Client: The target is the HicA toxin from Weeksellaceae.

Target sequence: MMMKYNDLEISRLIDRLEKLGIVVTDIKSSGFGNMLNFEMTYQLPNNDTSLIINFRRFDIQDIYLHFKQIIKEKV

Starting nanobody: EVQVVESGGGLVQPGGSLRLSCAASGFTSTFTSNLIAWYRQAPGNQHERVAIISQGGDAPYPDSVKGRFTISRDNAKNTGYLQMNSLKSEDTAVYYCARILFVDLGINRYDYWGQGTQVTVSS

This is the structural model for those sequences.
Amino acid sequence: MMMKYNDLEISRLIDRLEKLGIVVTDIKSSGFGNMLNFEMTYQLPNNDTSLIINFRRFDIQDIYLHFKQIIKEKV
Amino acid sequence: EVQVVESGGGLVQPGGSLRLSCAASGFTSTFTSNLIAWYRQAPGNQHERVAIISQGGDAPYPDSVKGRFTISRDNAKNTGYLQMNSLKSEDTAVYYCARILFVDLGINRYDYWGQGTQVTVSS
């Protein structure tokens, strides 16, 4: 099930990733109360393979740094 | 077996400096990303992250330590460092190093923690 982006911190993450050239095609949330988990479907720049990453809300900065490192390593 | 060991803690006067080290060994997997983070915990408080650094050197800081703490890493030695300057009594805590590994483009994430090193800022 696809959910709209209704969390400010998630919306910021998606915007930052898209500025890196990552295409975010879907994000789903699951879990209970304050312990939300996210499943994000994305494509790296110039690559049409869909990839999936799972993370918690508390991991958002780590996820951004991970992707920033991946993009630095591409030509 | 992965080991993470902190060192460099101690007693220091306000305004002083300390340099913490985070040595790691035993990584057997190929990883996509290897982040080093420092957390601290004072009695009665929750863990606070005070620094994080990517393999390539990106290091955002929270406002509580920005300008006073500097994280760095030596990738050849598999070691991270936290330089703490202008120390205040409120910096007193146990400091923990964490290694955050992303494998297979982030499909798997593994967190490894040290045992902690005590930092005490007191007259």

Consultant: Every structure and effect on binding discussed here is predicted, not measured.

Client: What happens to affinity when L101Q is introduced into the binder?

Consultant: Predicted affinity falls. L101, in CDR3, has no steady contact with the target, and the glutamine candidate cannot be placed reliably, so contacts don't explain the loss. The starting design remains the parent sequence.

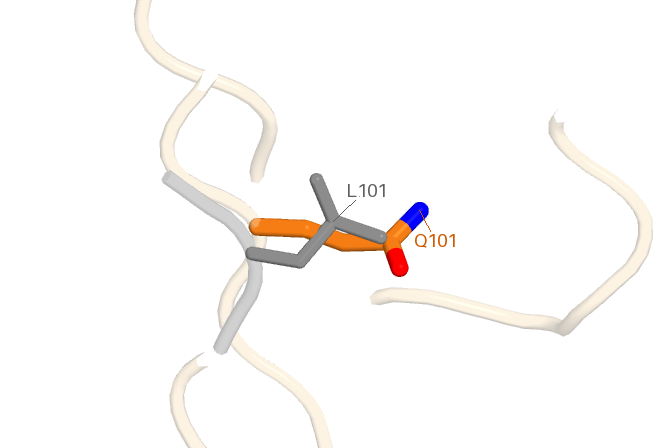
Binder substitution L101Q, with the old side chain gray and the new one orange; target residues, blue in other close-ups, are too distant to appear. Throughout, dashed lines are the polar contacts of just the one model drawn; a bond that most other predictions lack is treated as absent in the text.

Client: Does L105H represent an improvement in binding?

Consultant: No, a large predicted regression. In the parent sequence, this CDR3 leucine hydrogen-bonds through its backbone to target Y42 and H66. Histidine offers the same backbone yet yields no dependable complex, suggesting that its polar ring fits poorly here.

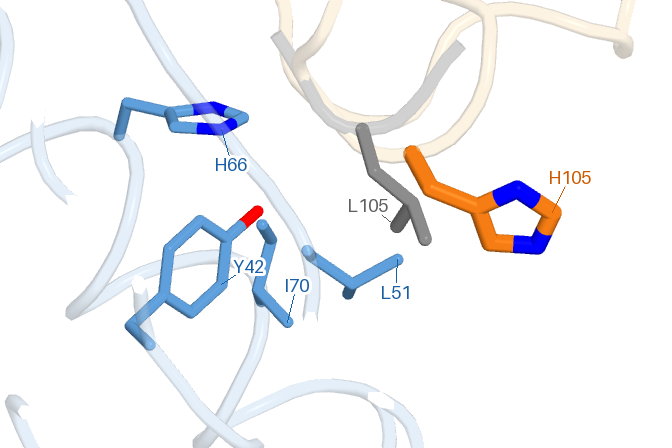
L105H beside target Y42, L51, H66 and I70.

Client: How does F102S change affinity?

Consultant: It is predicted to lower it sharply. F102 in CDR3 rests against D62, I63 and H66 on a target helix. The candidate's binding position is uncertain, but serine is probably too small to cover that surface.

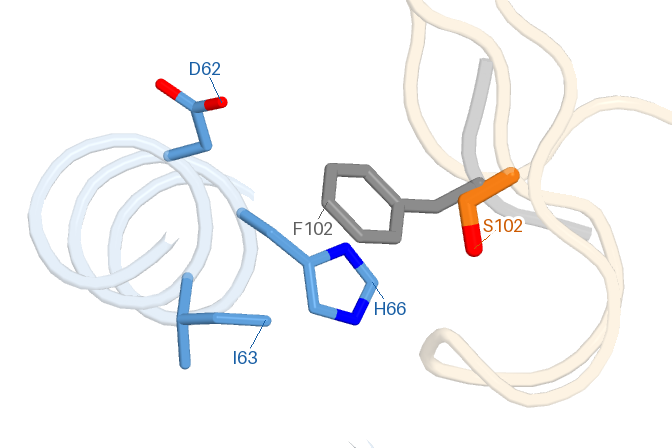
F102S overlaid on the parent's pose, with target D62, I63 and H66.

Client: Would R109N bind more weakly than the parent sequence, or more strongly?

Consultant: Far more weakly, by prediction. CDR3's R109 lies against target D59 and D62 and forms salt bridges with both, despite the nearby positive charge of target R56. No reliable arrangement emerges for asparagine, which presumably lacks the reach and charge to pair with these acids.

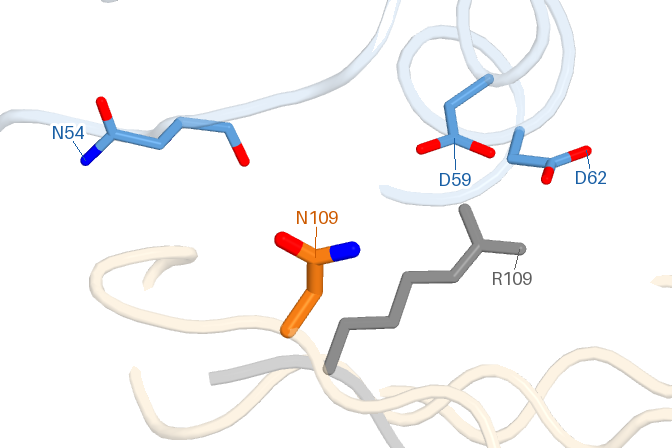
R109N near target N54, D59 and D62.

Client: Does F102M bind more tightly or more loosely than the parent sequence?

Consultant: More loosely, the predictions say, though the loss is smaller than with serine. Its placement is also unclear. Methionine may supply some hydrophobic bulk without matching the flat ring that meets the target helix.

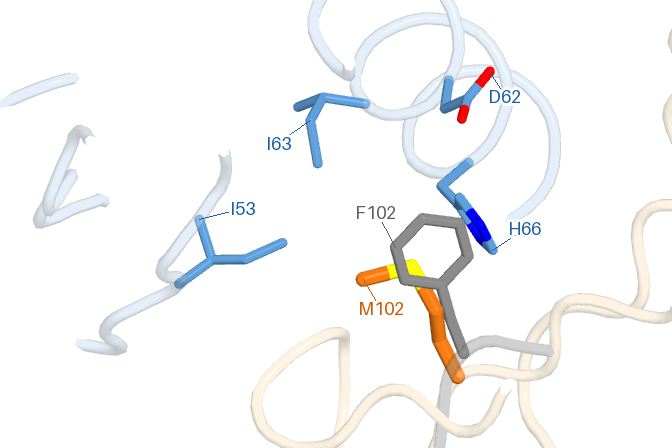
F102M among target I53, D62, I63 and H66.

Client: What happens to affinity with F102Y?

Consultant: Predicted affinity rises. Tyrosine keeps the ring's contacts with target D62, I63 and H66, while binder R109 stops packing against D62 but retains its salt bridges. Alongside serine and methionine, this suggests a preference for an aromatic ring, although no new contact explains the hydroxyl's benefit. F102Y joins the parent sequence.

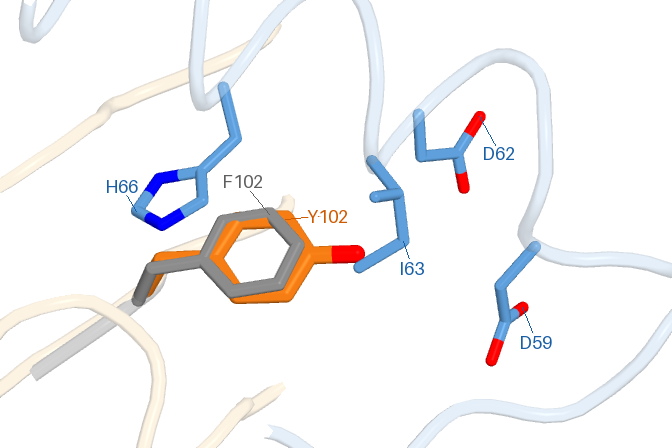
F102Y with target D59, D62, I63 and H66.

Client: Is L105H an improvement on this new parent sequence?

Consultant: No, it is again a large predicted regression. Leucine's backbone bonds to target H66, whereas the histidine candidate has no trustworthy binding position. Tyrosine at binder position 102 evidently doesn't make histidine acceptable.

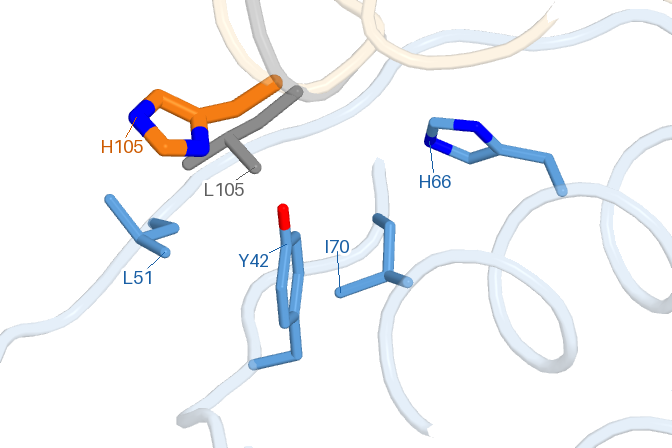
L105H overlaid on the parent's pose, with target Y42, L51, H66 and I70.

Client: How does T32R change affinity?

Consultant: It is expected to lower it. T32 in CDR1 nestles against target H66 and I70. A long, charged arginine may suit that partly hydrophobic spot less well than compact threonine, though the candidate's structure is too uncertain to show this.

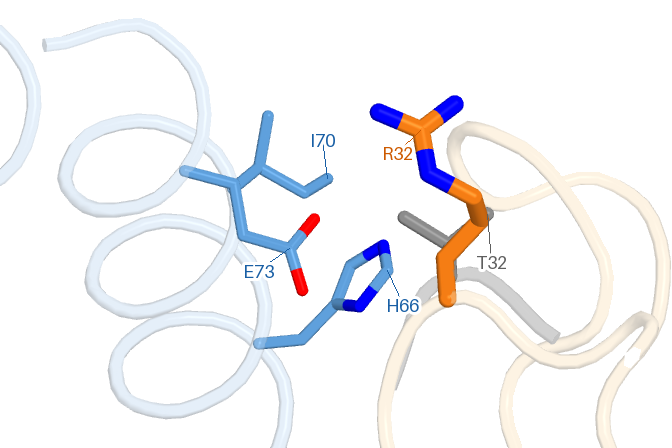
T32R near target H66, I70 and E73.

Client: Would R109Y bind more weakly or more strongly?

Consultant: Much more weakly in the predictions, with no well-defined complex. Tyrosine is large but cannot reproduce arginine's salt bridges to target D59 and D62. Since small and large neutral replacements both fare badly, positive charge is probably what matters.

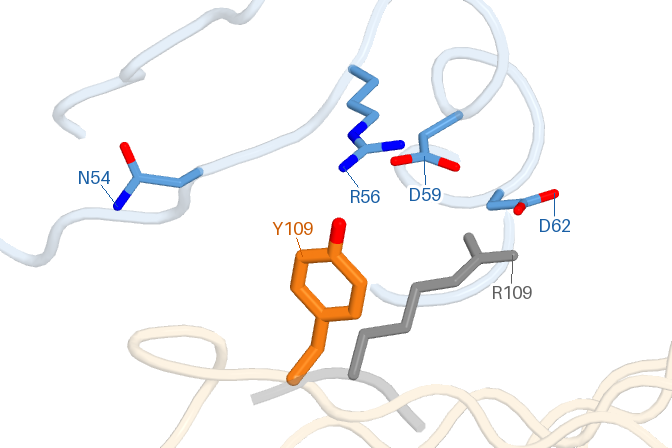
R109Y beside target N54, R56, D59 and D62.

Client: Does S33T make binding tighter or looser?

Consultant: Tighter, as modelled. Both residues at this CDR1 position touch and hydrogen-bond to target H66, although serine's additional bond to the H66 backbone disappears. Meanwhile, binder L105 gains contact with target I70. Threonine's extra methyl group may settle the neighbouring loops while its hydroxyl stays available for bonding. S33T is carried forward.

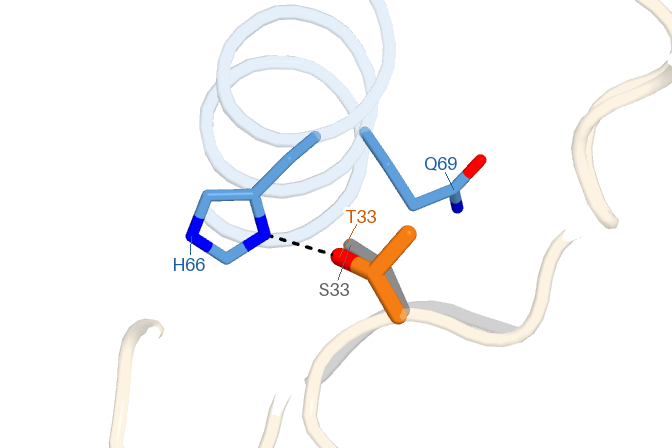
S33T with target H66 and Q69.

Client: What happens to affinity when L105T is introduced?

Consultant: Predicted affinity falls steeply. The backbone hydrogen bond to target H66 survives, but the packing against target I70 goes. Together with the histidine results, this suggests that the position needs leucine's hydrophobic bulk and shape. The I70 contact is unlikely to be the whole reason, since leucine also matters in parents that lack it.

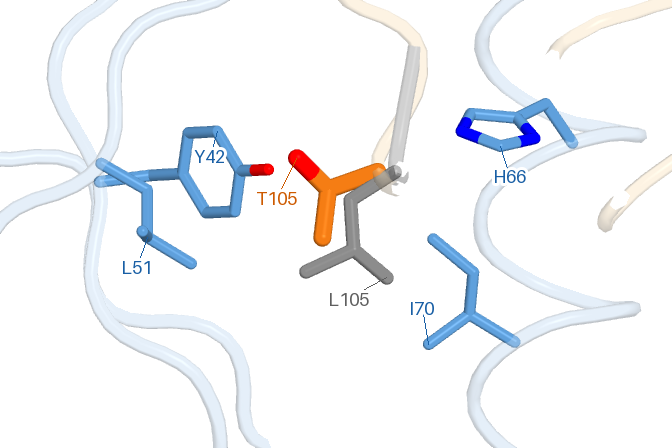
L105T among target Y42, L51, H66 and I70.

Client: Does L35W improve binding?

Consultant: No, a severe regression is predicted. L35 in CDR1 sits against target D62. Tryptophan's double ring may crowd the helix there, but without a dependable structure for the candidate, that remains an inference.

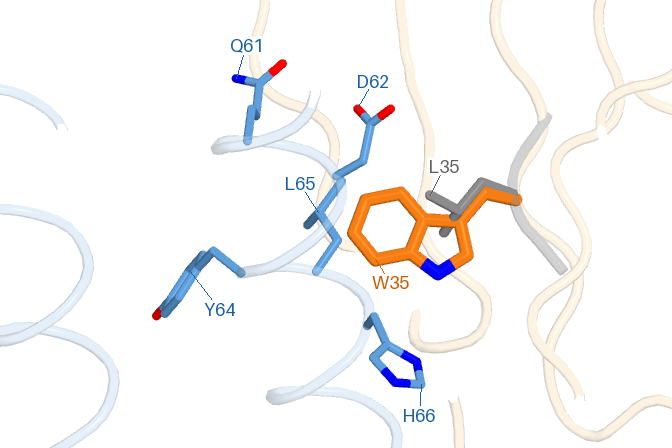
L35W overlaid on the parent's pose, with target Q61, D62, Y64, L65 and H66.

Client: How does S54N change affinity?

Consultant: It is predicted to raise it. S54 in CDR2 only grazes target Q69, whereas asparagine hydrogen-bonds to the backbone of target L65. The backbone of binder Q55 also gains a bond to Q69. The longer amide side chain seems to reach a partner that serine cannot. S54N enters the parent sequence.

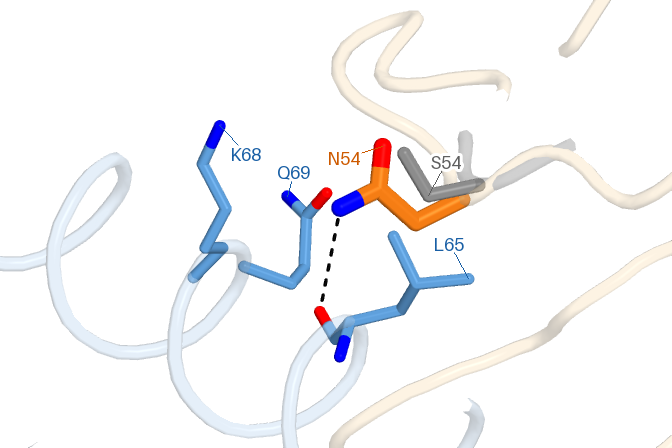
S54N beside target L65, K68 and Q69.

Client: Would Q55S bind more weakly than that parent sequence, or more strongly?

Consultant: More weakly, by prediction. This CDR2 position keeps its backbone bond to target Q69 and trades packing against it for a side-chain hydrogen bond. Binder T33 and N54 gain contact with Q69, and binder L35 with target L65. However, binder G56 loses its backbone bond to Q69, and binder L105 loses contact with target I70. The losses apparently outweigh the gains, so new contacts alone don't guarantee a better candidate.

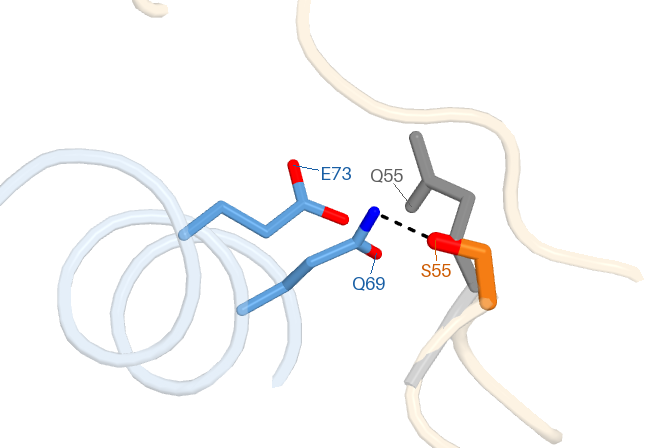
Q55S near target Q69 and E73.

Client: Does I52W bind more tightly or more loosely?

Consultant: It is expected to bind far more loosely. I52 in CDR2 makes a hydrophobic contact with target L65. The tryptophan candidate cannot be positioned with confidence, and its ring is plausibly too large for the space isoleucine fills.

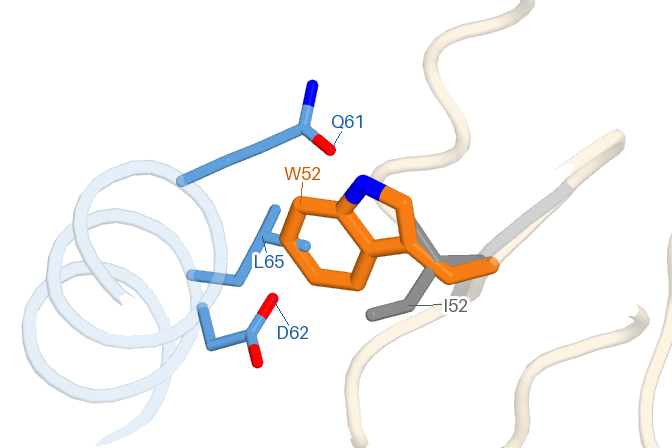
I52W overlaid on the parent's pose, with target Q61, D62 and L65.

Client: What happens to affinity with T33S?

Consultant: Predicted affinity falls. Serine still touches and hydrogen-bonds to target H66, but binder L105 no longer packs against target I70. This mirrors S33T and supports the idea that threonine's methyl helps indirectly, through the seating of CDR3. Threonine stays.

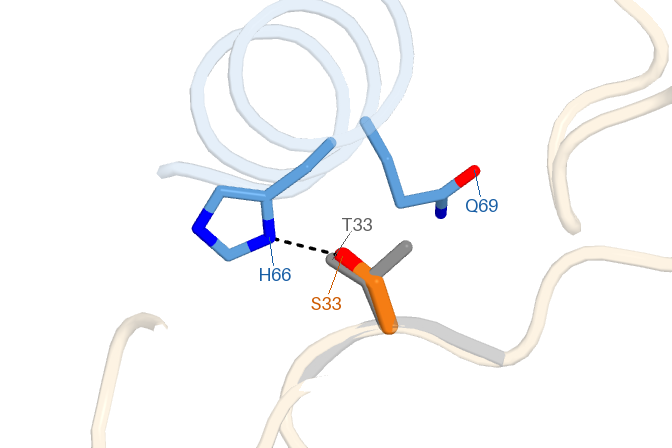
T33S with target H66 and Q69.

Client: Which candidate is best overall?

Consultant: S33T/S54N/F102Y. Its predicted binding is far better than the starting design's, and its interface is modelled with confidence.

Final sequence: EVQVVESGGGLVQPGGSLRLSCAASGFTSTFTTNLIAWYRQAPGNQHERVAIINQGGDAPYPDSVKGRFTISRDNAKNTGYLQMNSLKSEDTAVYYCARILYVDLGINRYDYWGQGTQVTVSS

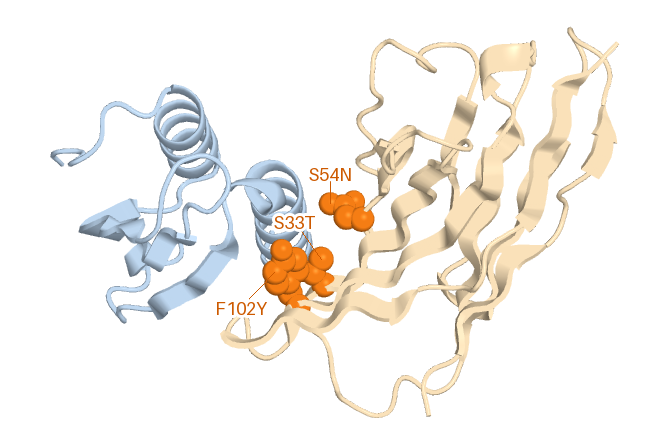
The whole final complex, with the target pale blue, the binder pale orange and the S33T/S54N/F102Y side chains as orange spheres.

Client: What does this target want from a binder?

Consultant: The predictions favor a binder that engages the target's helical surface from D59 to K72 with all three CDRs and complements its charges. Binder R109 pairs with target D59 and D62, and appears to need its positive charge. Framework R49 also pairs with target D62, and binder D58 with target K68 and K72, though no candidate tests those two positions.

Around target H66 and I70, the predictions favor an aromatic ring at binder position 102, preferably tyrosine, a hydrophobic leucine at 105, and compact threonines at 32 and 33. Along target D62, L65 and Q69, they favor medium-sized aliphatic side chains at binder 35 and 52, asparagine at 54 to bond to the helix backbone, and glutamine at 55 to lie against Q69.

They argue against tryptophan at binder 35 or 52, arginine at 32, polar replacements at 105, losing the ring at 102 or the charge at 109, and serine at 33, 54 or 55. They also favor leucine over glutamine at 101, even though it has no steady contact with the target.